Q: The target is an LppP/LprE family lipoprotein from an unclassified Curtobacterium.

Target sequence: MPAPSGLPEARWDASHATTTIFDPCAALSSVVVPIEGATASSPYAILLFHDGRYLGTATKEQYGFFPQTSRTSDATIAVTYTYPRAGETDAAASGRSEATFTWDASAGRVVMRGDVPPQG

Starting nanobody sequence: QVQLQESGGGLVQPGGSLRLSCSASGSISSAIALGWYRQALGKQRELVANIFSNGRTNYIDSVKGRFTISRDNAKNMVYLQMNSLKPEDTAVYFCNAIGLLLSKSPPADEYWGQGTQVTVSS

Predicted structure:
Amino acid sequence: MPAPSGLPEARWDASHATTTIFDPCAALSSVVVPIEGATASSPYAILLFHDGRYLGTATKEQYGFFPQTSRTSDATIAVTYTYPRAGETDAAASGRSEATFTWDASAGRVVMRGDVPPQG
Amino acid sequence: QVQLQESGGGLVQPGGSLRLSCSASGSISSAIALGWYRQALGKQRELVANIFSNGRTNYIDSVKGRFTISRDNAKNMVYLQMNSLKPEDTAVYFCNAIGLLLSKSPPADEYWGQGTQVTVSS
Repeated sequence: MPAPSGLPEARWDASHATTTIFDPCAALSSVVVPIEGATASSPYAILLFHDGRYLGTATKEQYGFFPQTSRTSDATIAVTYTYPRAGETDAAASGRSEATFTWDASAGRVVMRGDVPPQG
Repeated sequence: QVQLQESGGGLVQPGGSLRLSCSASGSISSAIALGWYRQALGKQRELVANIFSNGRTNYIDSVKGRFTISRDNAKNMVYLQMNSLKPEDTAVYFCNAIGLLLSKSPPADEYWGQGTQVTVSS
């Protein structure tokens, strides 16, 4: 896995990965990985798996704040991202973005719908 | 960089047992997942079992109750104990490591061994 975006000296912390919705038999499942010494705004990686085979990260960029993930079907994961709105501290972050990631069997790839946190 | 080498494959009768071993030439304690995959002739490679660094193990349905994955971080070893073997288990078995988080460049997504043949026939 490459280093977190914007944090080239940071290391991903596999030992604290959240594996609760991983399912080797599901068309899509995921694992969430933090960085070592993570803070609220530190990036998290969402790793995607098809039938237990690793596909890569859900998004090109990794976003801060722990993403809430759930499997809504055998092939779809829903993600709720948190971000600070303008003027908010990390502790008060109230922004939410909702996305889904679906394994498209006919295309042989994952399709994203919805939104990631706004840039900046 | 991690290099993986499997051993322990061979010919066994139905109902028999084999234990596959995978030695790593680097630390596996930081890998997100370690796993065993298999590829039967003419088929795509499929996951058999994996173990996450938090200790959680996962198995595909066709091997649950028969196969057990384990790891020994001190020896840099991953094992697959295969019991009650069936002809359908015949395949090349590959050791796999995912997500080596030790350096930024160039990181590999996955590391694979060269495979060990398991043949189950009467």

A: All structures and effects on binding here are computed predictions, plausible perhaps, but not measured.

Q: With the starting nanobody as the template, how is binding affected by S53D, I98V and P107A together?

A: Very negatively, the prediction says. In the template, binder Ser53 in CDR2 rests against target Ala14, binder Ile98 in CDR3 lies against target Phe49 and Tyr54, and binder Pro107 has no lasting partner. The candidate cannot be placed reliably, so no single substitution can be blamed.

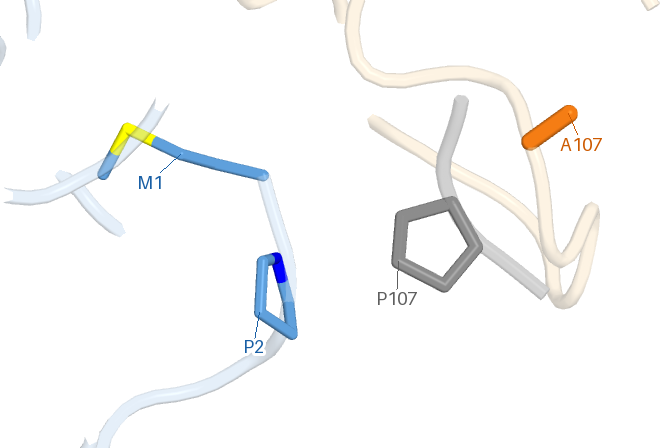
P107A is overlaid on the template's pose near target Met1 and Pro2, with the old side chain gray, the new one orange and target residues blue. Here and below, any dashes link polar atoms that lie close in one sampled model; the text counts only contacts that most of the models share.

Q: Where does E110A belong: stronger binder, weaker binder or no change?

A: A much weaker binder, as modelled. Glu110 in CDR3 forms a salt bridge with target Arg53 and leans on target Tyr54. Alanine, short and uncharged, keeps neither contact. The pose shifts, and the losses extend to the hydrogen bond between binder Asn54 and target Thr19.

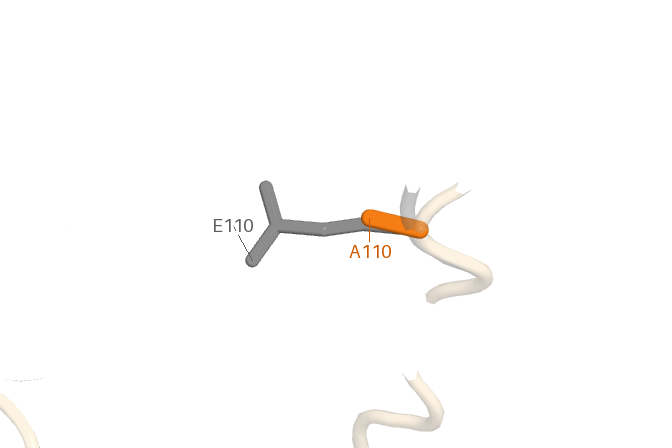
E110A is shown with the template overlaid on the new pose and no target residue close enough to draw.

Q: Would F52S bind better or worse than the template?

A: Far worse, by prediction. Phe52 in CDR2 nestles against target Thr19, Phe22 and Val31, whereas serine holds none of them and the binder shifts. This largely nonpolar patch probably needs a large hydrophobic partner.

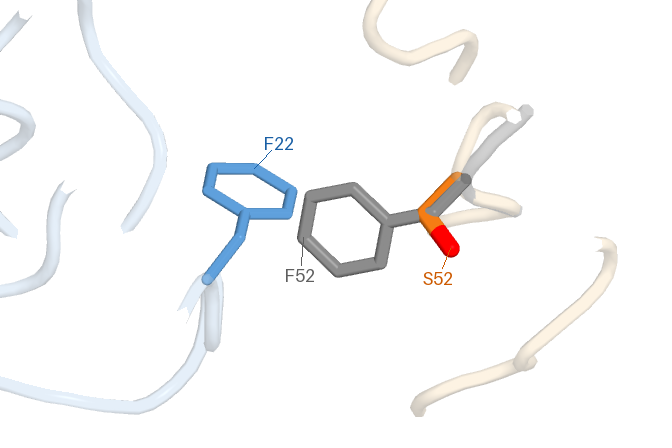
F52S is shown beside target Phe22, with the template overlaid on the new pose.

Q: What does N58L do to binding?

A: It is predicted to weaken it greatly. Asn58 in CDR2 sits against target Phe22 and Pro24. Leucine might seem suited to those nonpolar rings, but the candidate has no dependable pose, so contacts cannot explain the loss.

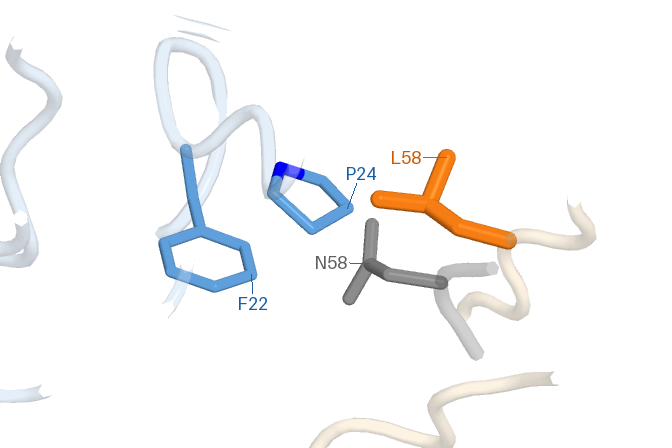
N58L is shown with target Phe22 and Pro24.

Q: Is I98L stronger, weaker or unchanged?

A: Stronger in the prediction, and it becomes the template. Binder Leu98 meets target Phe49 and Tyr54, as isoleucine does. Leucine branches farther from the backbone, which may fit those rings better. The gain comes despite lost contacts, including the salt bridge from binder Glu110 to target Arg53, so that bridge appears dispensable.

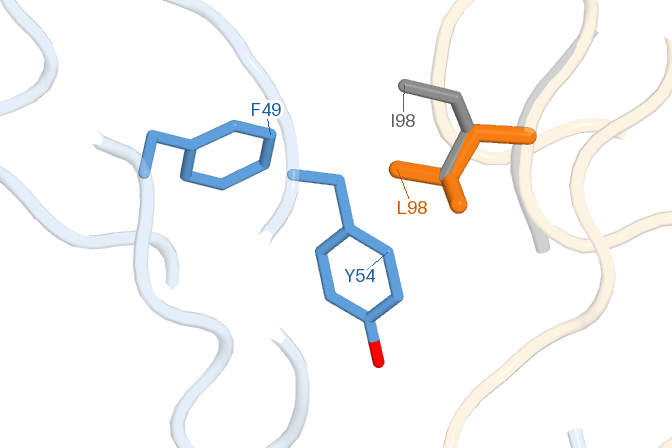
I98L is shown with target Phe49 and Tyr54.

Q: Does a candidate with F52L, S53Y and Y59R bind better or worse than this template?

A: It is expected to bind far worse. In CDR2, Leu52 keeps target Thr19 and Phe22 but loses Val31, Tyr53 reaches target Ser15 as well as Ala14, and position 59 still only grazes target Pro24. Binder Ile32 also leaves target Leu47. Losing the ring at 52 may matter, but is not isolated here.

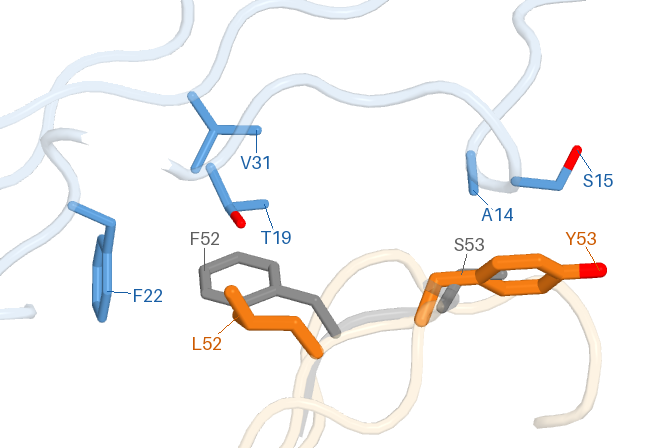
F52L and S53Y are shown with target Ala14, Ser15, Thr19, Phe22 and Val31.

Q: How do G99Y, P106N and P107Y affect binding?

A: Predicted binding falls sharply. In CDR3, Tyr99 finds no stable partner, and Asn106 brushes target Pro2 as the proline does. Binder Tyr107 and Leu101 gain backbone hydrogen bonds to target Met1, while binder Ile32 loses target Leu47. Bonds to a chain end may be worth little, and removing prolines may loosen the loop.

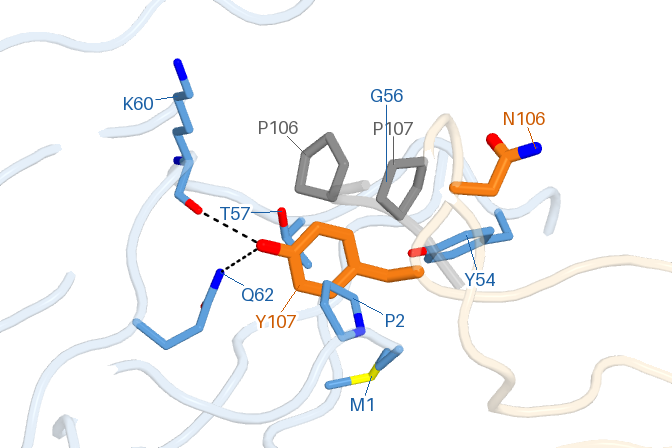
P107Y and P106N are shown with target residues including Met1, Pro2 and Tyr54.

Q: Which bin fits G99K, P106N and E110Q: stronger, weaker or no change?

A: Much weaker, as computed, and in a different pose. Binder position 110 moves from target Tyr54 to Gly52, binder Asn106 skims target Tyr54, and binder Lys99 holds nothing steadily. With the whole binder repositioned, the individual effects cannot be separated.

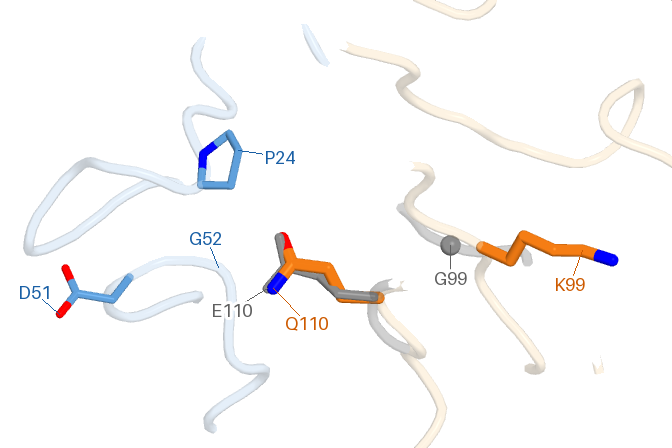
E110Q and G99K are shown with target Pro24, Asp51 and Gly52, the template overlaid on the new pose.

Q: Would K104P bind better or worse than the template?

A: Neither; the prediction is about the same, and the template stays. Neither lysine nor proline at this CDR3 position engages the target consistently, which may explain the tolerance.

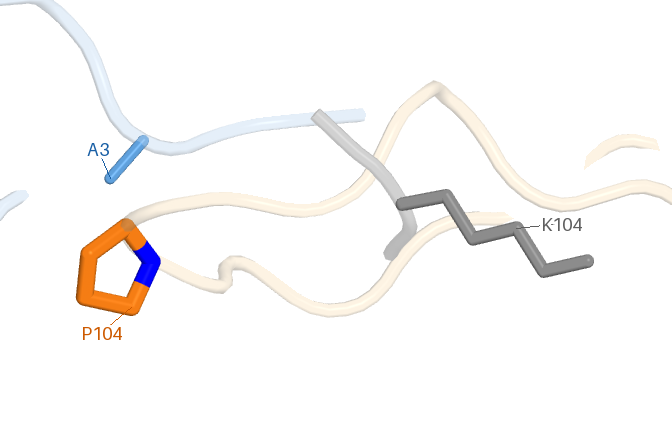
K104P is shown near target Ala3, with the template overlaid on the new pose.

Q: How does binding respond to N50H?

A: Very badly, in the model. Histidine at this CDR2 position touches target Phe22, as asparagine does, and binder Leu100 even gains contact with target Trp12 and Ala14. The contacts do not account for the drop.

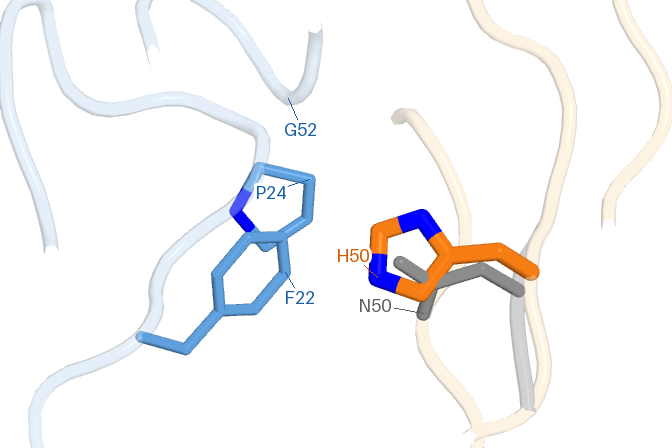
N50H is shown with target Phe22, Pro24 and Gly52.

Q: Do Y59R, L102R and S105Y make a stronger binder, a weaker one or no difference?

A: A stronger one, by prediction, and all three join I98L in the template. Leu102 and Ser105 in CDR3 have no regular partners. Their replacements do: Arg102 forms a salt bridge with target Glu36, hydrogen-bonds backbone to backbone with target Trp12, and lies against target Arg11 despite their like charges. Tyr105 hydrogen-bonds to the backbone of target Lys60 and to target Gln62, on which it also rests. Binder position 59 still just grazes target Pro24, so the CDR3 pair is the likelier source of the gain.

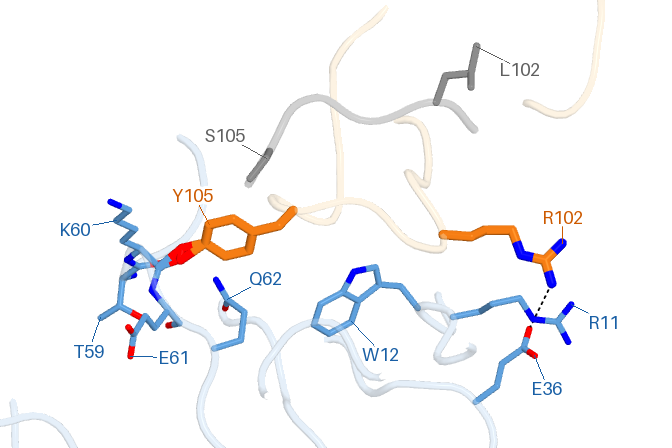
S105Y and L102R are shown with target residues including Arg11, Trp12, Glu36, Lys60 and Gln62, the earlier binder overlaid on the new pose.

Q: Is binding better or worse with L100Y, R102G and P107F?

A: Far worse, as modelled. Binder Gly102 gives up all of arginine's contacts, binder Tyr100 adds nothing lasting, and binder position 107 trades target Trp12 for Met1. Binder Lys104 also loses its backbone hydrogen bond to target Trp12. Together the substitutions seem to unfasten CDR3.

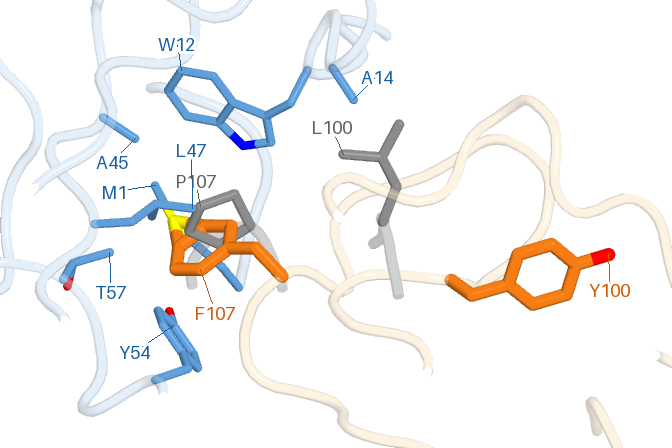
P107F and L100Y are shown with target residues including Met1, Trp12, Ala14 and Tyr54.

Q: What is the effect of I32L, R59Y and S103D on binding?

A: Hardly any is predicted, so the template stays. In CDR1, Leu32 keeps target Ala14 and exchanges target Leu47 for Val33, one hydrophobic neighbor for another. Binder positions 59 and 103 remain peripheral, while binder Arg56 swaps a hydrogen bond to target Thr19 for one to the Thr20 backbone.

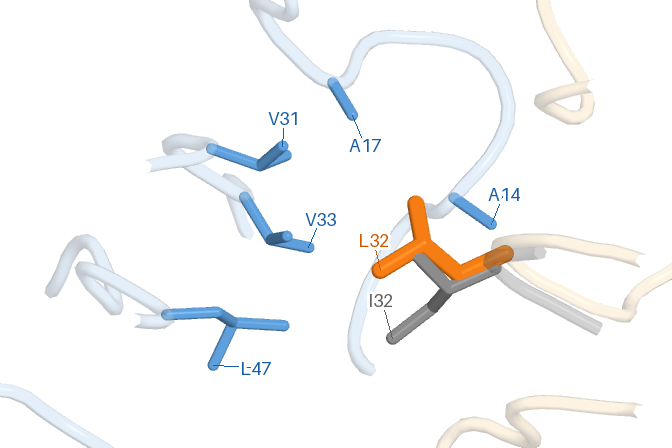
I32L is shown with target Ala14, Ala17, Val31, Val33 and Leu47.

Q: Does R59L count as stronger, weaker or unchanged?

A: Essentially unchanged in the prediction, and it is not kept. Leucine, like arginine and tyrosine, only brushes target Pro24, suggesting that this binder position contributes little. Binder Arg56 loses a hydrogen bond to target Thr19 at no evident cost.

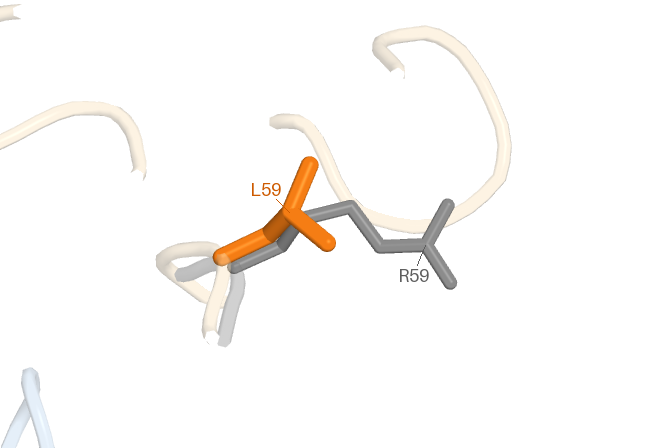
R59L is shown with no target residue close enough to draw.

Q: Would S103D alone bind better or worse than the template?

A: About equally, as computed, so serine stays. Binder Ser103 skirts target Ala10, Arg11 and Trp12. Aspartate makes only glancing contact with the first two and forms no salt bridge with that arginine, which may be why its charge brings no gain.

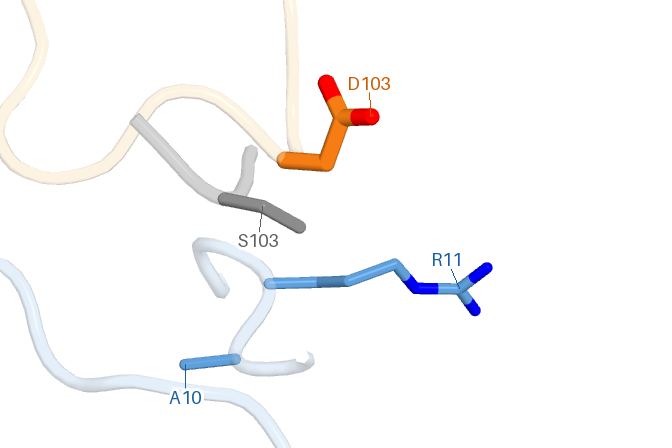
S103D is shown with target Ala10 and Arg11.

Q: How is binding affected by F52N, R102Y and S103R?

A: Very negatively, by prediction, and no trustworthy pose emerges. The candidate removes the binder ring that covers target Thr19, Phe22 and Val31, along with the charge that pairs with target Glu36, and puts arginine at a peripheral site. Either loss could matter, but their shares are unknown.

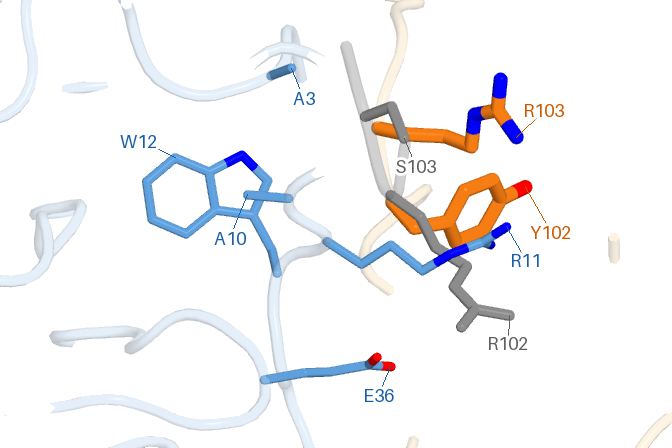
S103R and R102Y are shown with target Ala3, Ala10, Arg11, Trp12 and Glu36.

Q: Which design is best overall?

A: The one carrying Y59R, I98L, L102R and S105Y. It is predicted to bind better than the starting nanobody, with a confidently modelled interface.

Final sequence: QVQLQESGGGLVQPGGSLRLSCSASGSISSAIALGWYRQALGKQRELVANIFSNGRTNRIDSVKGRFTISRDNAKNMVYLQMNSLKPEDTAVYFCNALGLLRSKYPPADEYWGQGTQVTVSS

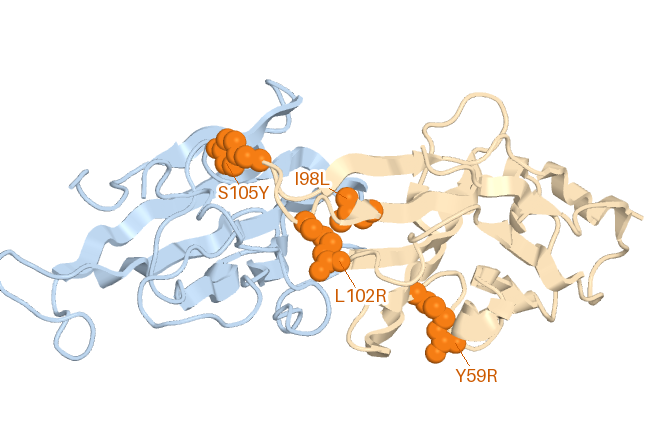
The final complex is shown with the target pale blue, the binder pale orange and side chains that differ from the start as orange spheres.

Q: What does this target want from a binder?

A: The predictions favor hydrophobic cover for its aromatic patches: binder Phe52 against target Thr19, Phe22 and Val31, and leucine over isoleucine at binder position 98 against target Phe49 and Tyr54. Beside target Phe22, they favor keeping binder Asn50 and Asn58. In CDR3, they favor Glu110 beside target Tyr54, along with Arg102 reaching target Glu36 and Trp12 and Tyr105 reaching target Lys60 and Gln62, though the benefit of those last two is seen only jointly.

Binder positions 59 and 103 appear tolerant, as does leucine at 32. The predictions disfavor shrinking binder Phe52 or Glu110, histidine at 50, leucine at 58, and the combined CDR3 changes that replace Gly99, Pro106 or Pro107, even when these create new contacts at the target's N-terminus.